Side-chain swaps in a minibinder against mimivirus protein R132

The target is uncharacterized protein R132 from Acanthamoeba polyphaga mimivirus.

Target sequence: MDDESRLVAYQKAKYIKENMFGRTFHLHFHILENLANTFEKDDLTYVEIGTFEGGSLSLMMQNKKIKNLIGIDPLCIAGQEENLKKNTVKFNIHGSNVQHIKRYSYDEAIFPILDTLPNGIDILFIDGDHQYQPVINDFNLYYKYVNKGGYIVFDDYQDYRWSPQVMPAVNKIVADIQAGKYSPYKFEVIGCYPNNTGEVVSNIPVHGDMNNEFILKVVDK

Starting binder sequence: MDREEMIEDLKQYAEIIKSLSKKFEPSEELEEDIKEVLGSVDKLEEMSDEELEDLYAKAYSLFKLLKYGGPRGLKPR

Predicted complex (target, then binder):
């Protein structure tokens, strides 16, 4: 993806932050817009674990290629659910199907709902509990629903000070992929976004530049 | 993230952490971190950039843990 298209996505995310009800804290999720635009088809399904008040979900609602959106969040903070619903009304400008699942990501009641998706998941955003095991658990529970050619995105990969367990967890997942744990599923490591070197993530400072996402692509299943 | 954004985020994290800590019974270690974040809110403007960044890291980690860990992520002690 070129610098101009990334700037456009960033400006869209900034617009959401400035016009939404409630809060969103980081804008590095704007790469999700760029990933959606790589698809030739226009009936995408987006699933997000950890919607909070709907910043990234609202961004994705505005992409005309995305017809189905599912947010998974326990909605346990005062005012959160009200703001999420208001944002859905405001930003669902294309009339996409939006479902808010008021549950923790490990709740087994979710999976029958995912089983009914007509076309699987094209983009999965893992943005829930940032501890080591929960990151791995969210991947293990959800990866099988992601279509060939789809993306799995982990929030805050190189956030050493603020989210120090995400990188070790994702690195464990990548090592397990290489060891064949997830056979017959095969994944391509796309890399981190943004980072100072594009593909290389070592020695990146925690502050100022650390709001990044780690991106896997499902290449076979 | 600039200093003003960090201070505004920290105030918001502190409110969320306060509400969630009343709902869940955090471990003794988490209680110490929670007290530090909540106790610092009145002096954010006086902190150095480094102090703010350290506090922000702690607050963001607590926010994610308390919100998304729920009953499974927290232990009484």
């Amino acid at each position: 993806m070129d610098d101009e298209s990334r700037l456009v996505a960033y400006q869209k995310a900034k617009y959401i932050k400035e016009n939404m009800f409630g809060r969103t804290f980081h804008l590095h999720f704007h790469i999700l817009e760029n990933l959606a635009n790589t698809f030739e088809k226009d009936d995408l399904t987006y699933v997000e674990i950890g919607t909070f008040e709907g910043g990234s979900l609202s961004l994705m609602m505005q992409n005309k290629k995305i017809k189905n959106l599912i947010g998974i969040d326990p909605l346990c903070i005062a005012g959160q659910e009200e703001n999420l619903k208001k944002n859905t009304v405001k930003f669902n400008i294309h009339g996409s199907n939006v479902q808010h699942i008021k549950r923790y990501s490990y709740d087994e009641a979710i999976f029958p709902i995912l089983d009914t998706l007509p076309n699987g998941i094209d983009i999965l955003f893992i943005d829930g509990d940032h501890q080591y095991q929960p990151v791995i658990n969210d991947f293990n529970l959800y990866y099988k629903y992601v279509n060939k050619g789809g993306y799995i995105v982990f929030d805050d990969y190189q956030d050493y000070r603020w989210s120090p367990q995400v990188m070790p967890a994702v690195n464990k997942i990548v090592a397990d992929i290489q060891a064949g744990k997830y056979s017959p599923y095969k994944f391509e490591v796309i890399g981190c976004y943004p980072n100072n070197t594009g593909e290389v993530v070592s020695n990146i400072p925690v502050h100022g530049d650390m709001n990044n996402e780690f991106i896997l692509k499902v290449v076979d299943k | 993230m600039d200093r003003e954004e960090m201070i505004e985020d920290l105030k918001q994290y502190a409110e969320i952490i306060k509400s969630l800590s009343k709902k869940f019974e955090p471990s003794e270690e988490l209680e110490e971190d929670i007290k530090e974040v909540l106790g610092s809110v009145d002096k954010l403007e006086e902190m150095s950039d480094e102090e703010l960044e350290d506090l922000y890291a702690k607050a963001y980690s607590l926010f994610k843990l308390l919100k998304y860990g729920g009953p499974r992520g927290l232990k009484p002690r």

All structures here are predictions, and the effect of each swap is inferred from the modelled interface rather than measured.

1. Tyr13→Ala/Lys67→Ala shortens side chains in binder helices 1 and 3. Neither old residue has assignable contacts, since the starting binder cannot be docked reliably. The variant outperforms it in silico and becomes the working design. Ala13 rests on target Phe25, while Ala67 grazes target Pro74, Ile77 and Tyr104. Removing bulk or charge may let the helices settle, though the two swaps cannot be separated.

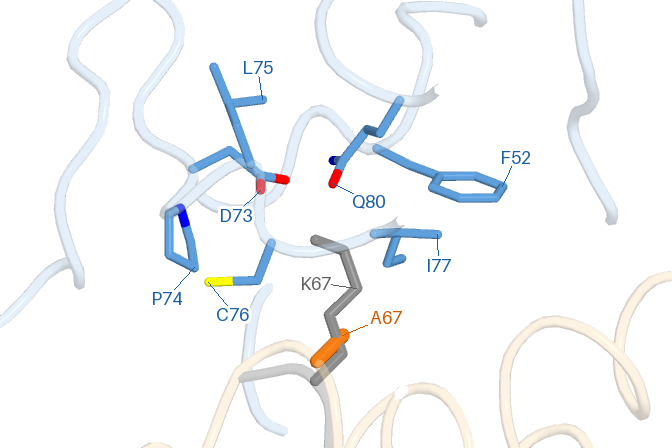
Lys67→Ala, with the old side chain gray, the new one orange and target residues including Phe52, Pro74 and Ile77 blue. These views use one predicted model apiece and draw its polar contacts as dashes; some don't hold up in repeat predictions, and the text doesn't count them.

2. Ile16→Phe/Ala57→Gly alters two nonpolar contacts: Ile16 lies against target Arg23, Phe25, Phe52 and Ile77, and Ala57 against target Trp162. Computed binding goes down slightly, and neither swap is kept. Phe16 retains all its partners except Arg23, but Gly57 hardly reaches Trp162. The cost could come from the lost methyl group, glycine's low helix propensity or the larger ring's fit.

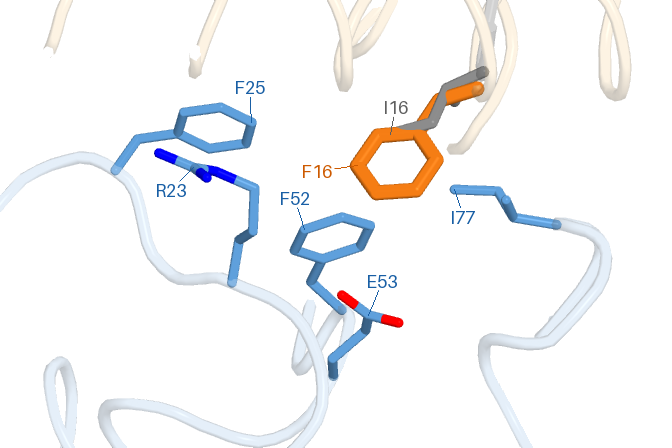
Ile16→Phe among target Arg23, Phe25, Phe52 and Ile77.

3. Met1→Arg/Asp54→Gln replaces the binder's first residue, which brushes target Phe25, and a helix 3 acid that pairs with target Arg161. Predicted affinity is about unchanged, so the working design stands. Arg1 hydrogen-bonds to target His207 and the backbone of target Phe25, while Gln54 has no lasting partner. The new bonds may offset the lost salt bridge, or neither may matter much.

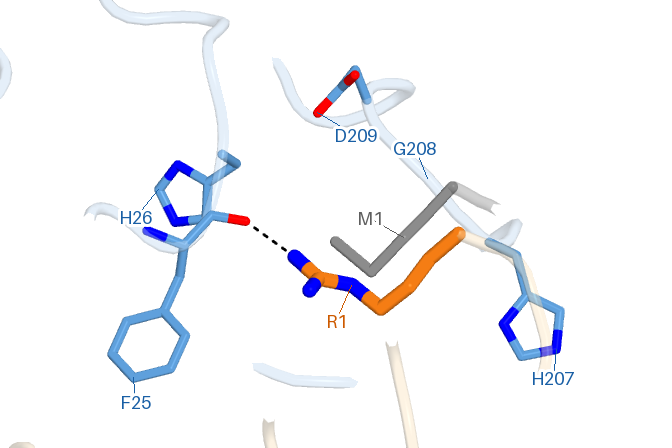
Met1→Arg with target Phe25, His26, His207 and Gly208.

4. Ser19→Gln/Pro76→Glu changes residues in helices 1 and 4, neither in regular contact with the target. The pair is expected to enhance affinity and is carried forward. Gln19 hydrogen-bonds to the backbone of target Cys76, whereas Glu76 finds no stable partner. Glutamine's longer reach is a plausible explanation, although this step alone does not isolate it.

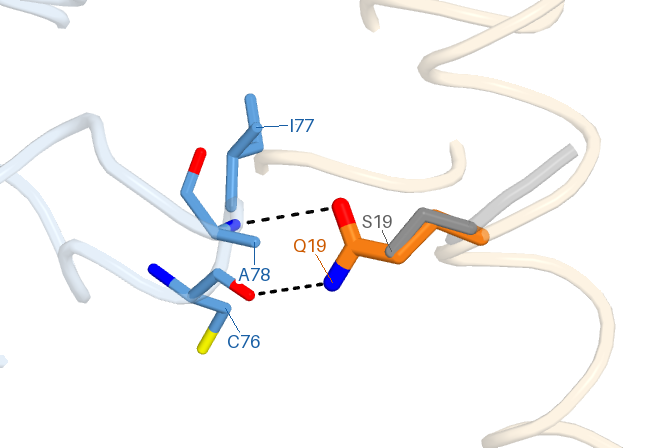
Ser19→Gln beside target Cys76, Ile77 and Ala78.

5. Ala67→Arg/Glu76→Arg introduces two long, positive side chains. Ala67 lightly touches target Pro74, Ile77 and Tyr104, and Glu76 has no consistent contact. Computed binding drops sharply, and both swaps are discarded. The binder no longer has a reliable placement. Since the start also lacks one with Lys67, a long cation may not fit there, but Arg76 could contribute too.

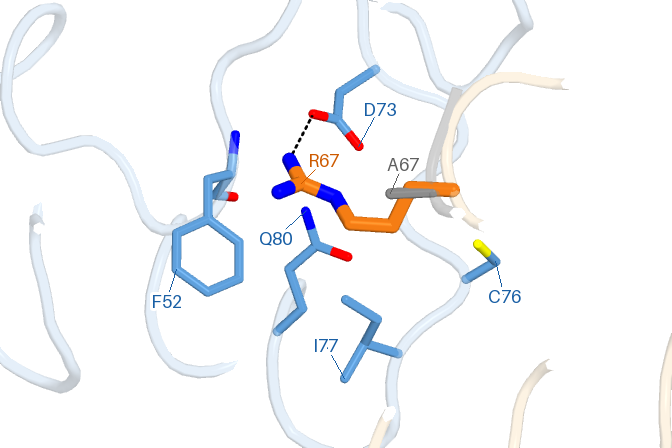
Ala67→Arg with target Phe52, Asp73, Cys76 and Ile77.

6. Lys23→Phe/Phe63→Thr adds a ring to helix 1 and removes one from helix 3. Lys23 skims target Cys76, and Phe63 sits against target Phe25 and Phe52. In silico the variant underperforms by a wide margin and is dropped. No dependable binding mode remains to inspect. Breaking the aromatic cluster around binder Phe63 is a likely cause, though Phe23 cannot be excluded.

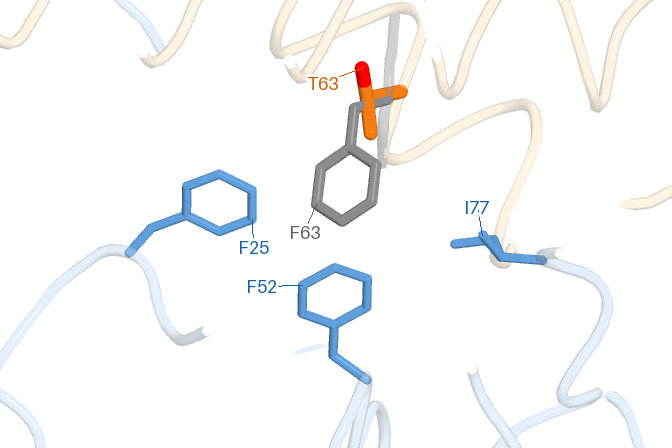
Phe63→Thr with target Phe25, Phe52 and Ile77.

7. Gln19→Ser reverts the residue that bonds to the backbone of target Cys76. Computed binding goes down, so Gln19 stays. Ser19 only brushes target Ala78, and added packing by binder Ile16 and Lys23 does not compensate. This single swap supports a contribution from glutamine, probably because serine is too short to bond to the loop.

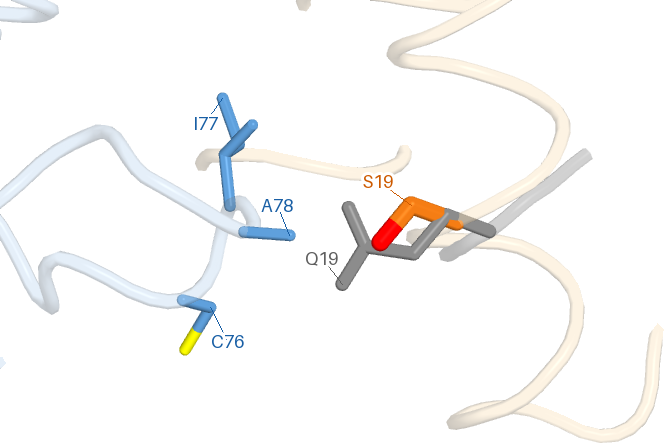
Gln19→Ser beside target Cys76, Ile77 and Ala78.

8. Tyr56→Phe removes the hydroxyl from a helix 3 residue that hydrogen-bonds to target His26 and leans on target Trp162. The variant roughly ties the working design in silico and is not adopted. Phe56 keeps the Trp162 contact but loses the bond, and binder Tyr60 loses its bond to target Asp156. The hydroxyl at position 56 appears dispensable.

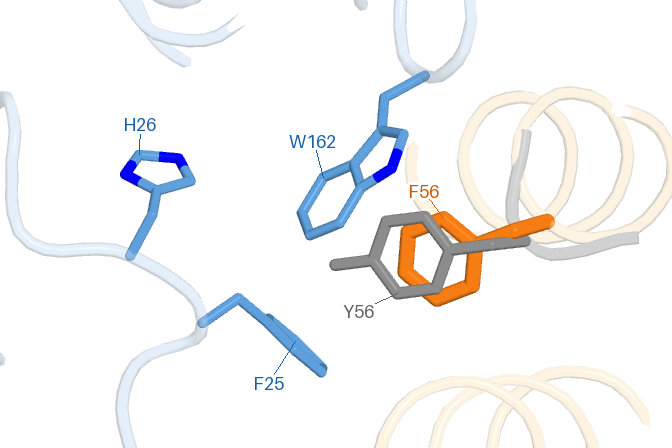
Tyr56→Phe with target Phe25, His26 and Trp162.

9. Gln12→Glu puts a negative charge in helix 1, where glutamine lies against target Arg23. Computed binding holds about level, and Gln12 is retained. Glu12 preserves the packing and adds a salt bridge to Arg23. The attraction may only repay the cost of partly stripping water from the charges.

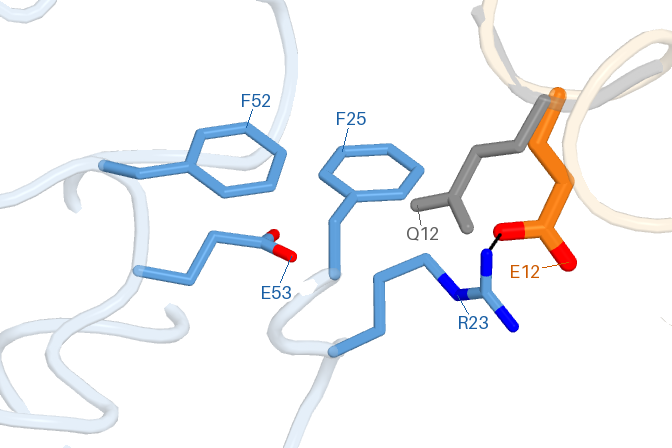
Gln12→Glu near target Arg23, Phe25, Phe52 and Glu53.

10. Gln12→Tyr/Gln19→Ser replaces the glutamines that contact target Arg23 and the Cys76 backbone, respectively. Little change in affinity is expected, and the working design stays. The binder shifts, with Tyr12 meeting target Gly22, Arg23 and Glu53 and hydrogen-bonding to the last, while Ser19 has no persistent contact. Because Ser19 alone underperforms in silico, Tyr12 and the shift may be compensating.

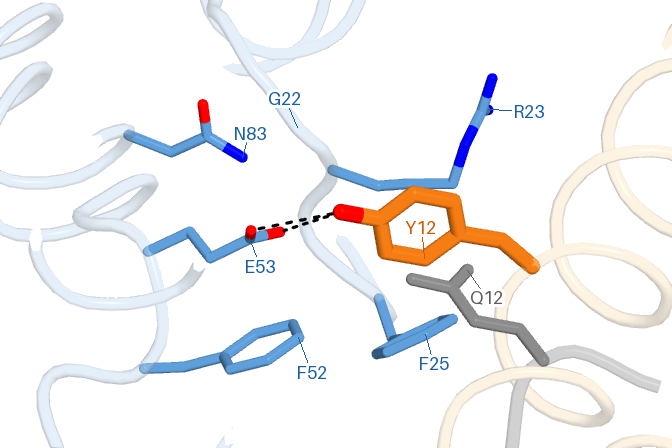
Gln12→Tyr with target Gly22, Arg23, Phe25 and Glu53.

11. Gln12→Trp/Lys64→Ile makes two positions hydrophobic. Gln12 touches target Arg23; Lys64, in helix 3, lies along target His130 and engages target Asp127 through a salt bridge and a backbone hydrogen bond. The result is about even in silico, and neither swap is kept. Trp12 covers target Arg23, Phe25 and Phe52, while Ile64 retains only His130. Extra aromatic packing may balance the lost polar bonds.

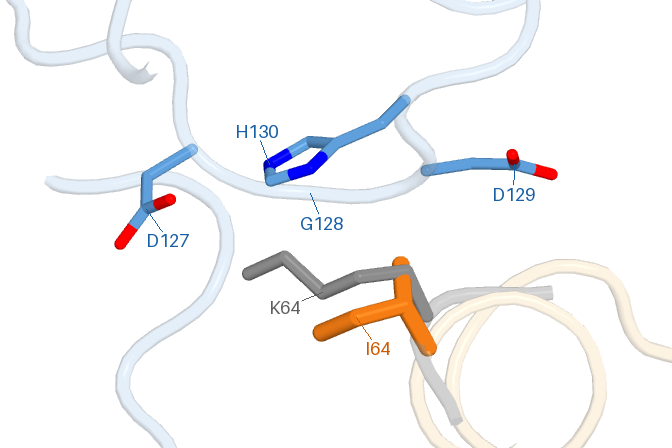
Lys64→Ile beside target Asp127, Gly128, Asp129 and His130.

12. Gln19→Leu/Tyr56→Phe removes the groups that hydrogen-bond to the target's Cys76 backbone and His26, respectively. The combination is expected to reduce affinity and is set aside. Leu19 makes only glancing contact with target Ile77 and Ala78, and Phe56 now rests on target Phe25 and His26 instead of Trp162. As Phe56 alone is neutral, the likelier cause is leucine's lack of a polar tip.

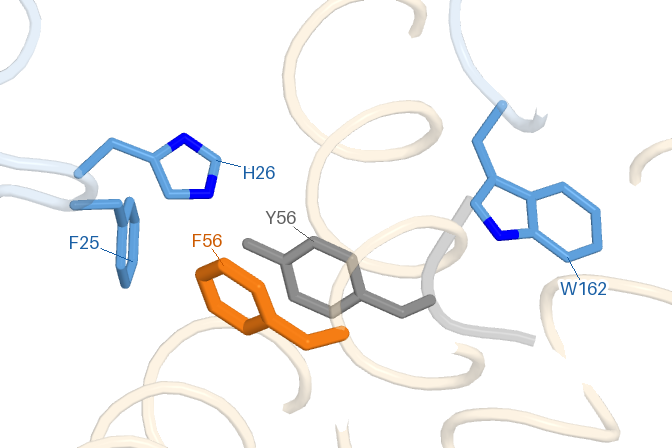
Tyr56→Phe near target Phe25, His26 and Trp162.

13. Ala13→Phe enlarges a helix 1 residue that has no sustained target contact in the current working design. Computed binding goes up greatly, and the swap is carried forward. Phe13 presses against target Phe25, and binder Ser61 gains a hydrogen bond to the backbone of target Trp162. Burial of the two rings probably drives the gain. The starting Tyr13 is also aromatic, so its hydroxyl or the accompanying Lys67 may be the obstacle in that design.

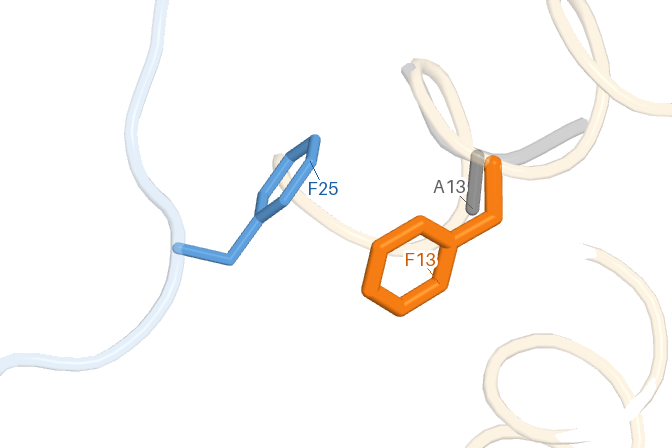
Ala13→Phe with target Phe25.

14. Gln12→Glu/Ala67→Val adds a charge and a branched side chain. Gln12 now hydrogen-bonds to target Arg23 and also touches target Phe25, while Ala67 just reaches target Pro74, Ile77 and Tyr104. The variant strongly underperforms in silico and is rejected. Glu12 keeps the packing without the bond, Val67 meets target Ile77, and binder Leu20 loses contact with that isoleucine. Crowding by valine seems plausible, since Glu12 is neutral in step 9, although that comparison predates Phe13.

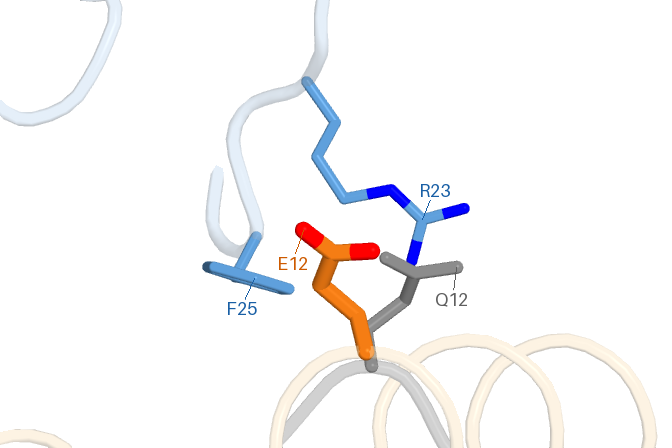
Gln12→Glu beside target Arg23 and Phe25.

15. Glu29→Lys/Leu65→Arg makes the binder more positive. Glu29, in helix 2, has no regular target partner, and Leu65 grazes target Asp129 and Gln131. Modelled affinity scarcely moves, leaving the working design in place. Arg65 lies against Gln131 and Lys29 remains unengaged. Both positions seem peripheral enough to accept a change of charge.

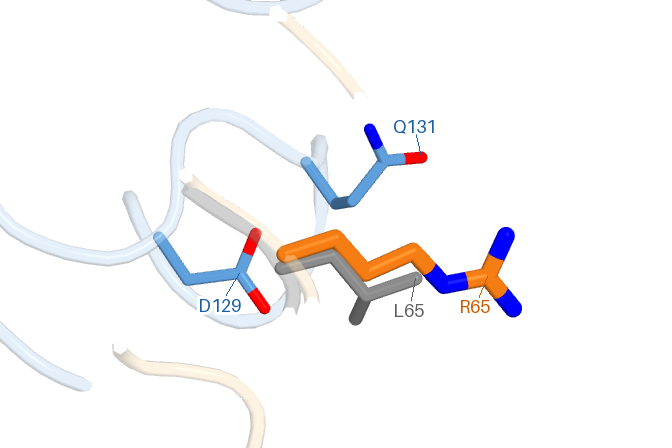
Leu65→Arg with target Asp129 and Gln131.

16. Ser21→Ala removes a helix 1 hydroxyl that makes no lasting target contact. The variant performs about equally in silico and is not kept. Ala21 likewise stays off the target, which probably explains the indifference.

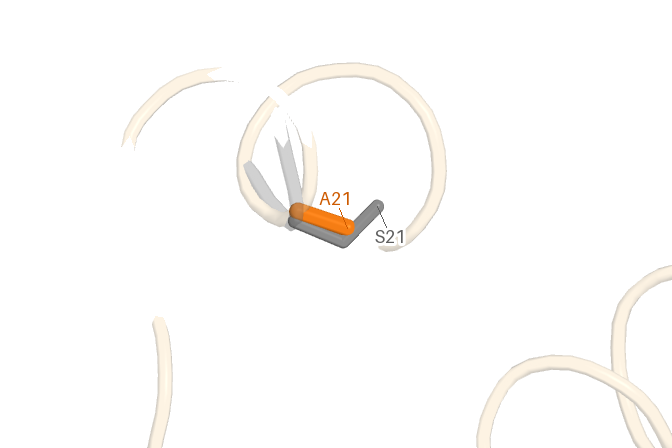
Ser21→Ala, with no target residue close enough to be drawn.

17. Asp9→Val/Glu76→Arg replaces two acids. Asp9 rests on target Phe25, and Glu76 now skims target Gln133, Pro134 and Asn137. Computed binding falls, so both acids stay. Val9 still meets Phe25 and Arg76 settles on Pro134, while binder Glu53 loses its salt bridge to target Arg161. The local contacts do not explain the decline. Arg76 also features in step 5, but neither step isolates it.

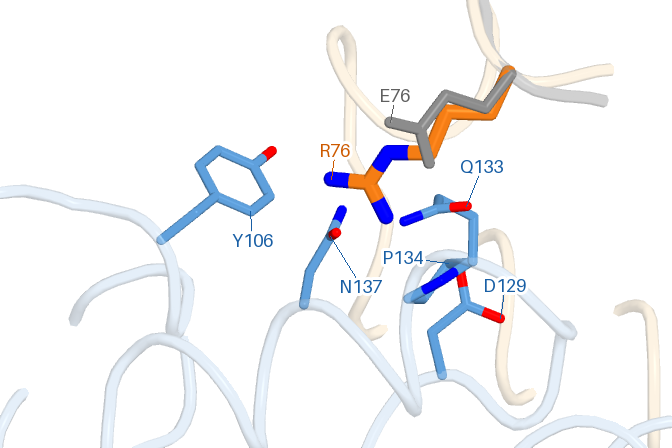
Glu76→Arg with target Tyr106, Gln133, Pro134 and Asn137.

18. Lys23→Ile replaces a helix 1 residue that now hydrogen-bonds to the backbone of target Cys76. Predicted affinity stays about the same, and Lys23 remains. Ile23 makes only marginal contact with Cys76, and binder Ser61 loses its bond to target Trp162. Neither hydrogen bond appears essential.

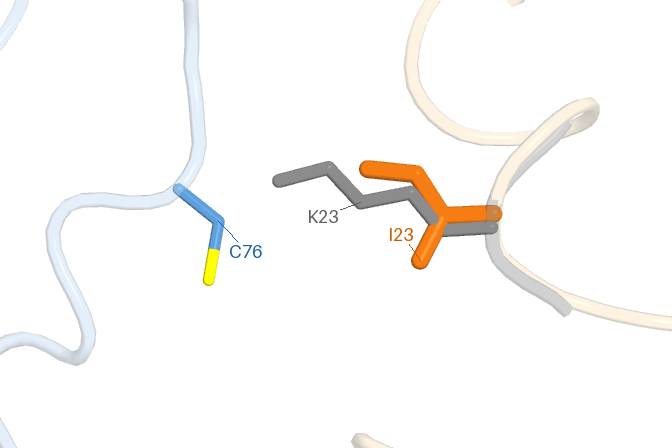
Lys23→Ile beside target Cys76.

The best design overall comes from step 13 and carries Tyr13→Phe/Ser19→Gln/Lys67→Ala/Pro76→Glu. It far outperforms the start in silico, and its interface is predicted with moderate confidence.

Final binder sequence: MDREEMIEDLKQFAEIIKQLSKKFEPSEELEEDIKEVLGSVDKLEEMSDEELEDLYAKAYSLFKLLAYGGPRGLKER

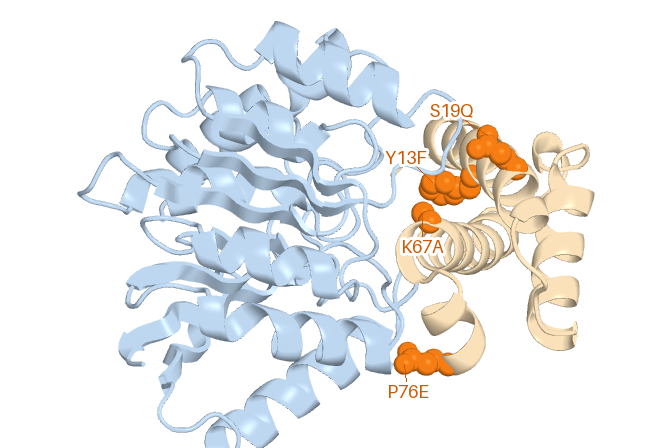
The whole final complex, with the target pale blue, the binder pale orange and side chains that differ from the start as orange spheres.

The predictions favor a binder that covers the target's Phe25, Phe52 and Ile77 with nonpolar side chains. Binder Phe13 has the clearest support, and Ile16, Leu20 and Phe63 complete that surface. Beside it, binder position 19 prefers a side chain long and polar enough to bond to the backbone of the target's Cys76–Ala78 loop, with glutamine favored over serine and probably leucine.

Helix 3 supplies much of the remaining modelled interface. Binder Tyr56 and Tyr60 engage target His26 and Trp162, and phenylalanine also serves at 56. Binder Lys64 pairs with target Asp127, and binder Glu53 with target Arg161. Binder Tyr68 bonds to target Asp73 and the Phe52 backbone, while binder Pro71 and Arg72 in helix 4 meet target Tyr104 and Tyr106. Most of these contacts are not tested individually.

The predictions also favor keeping binder position 67 as small as alanine, and argue against losing the ring at 63 or placing arginine at 76, although all three lessons rest on paired swaps. Binder positions 12, 21, 29 and 65 look more permissive, and extra polar bonds at the edge of the interface bring little computed gain.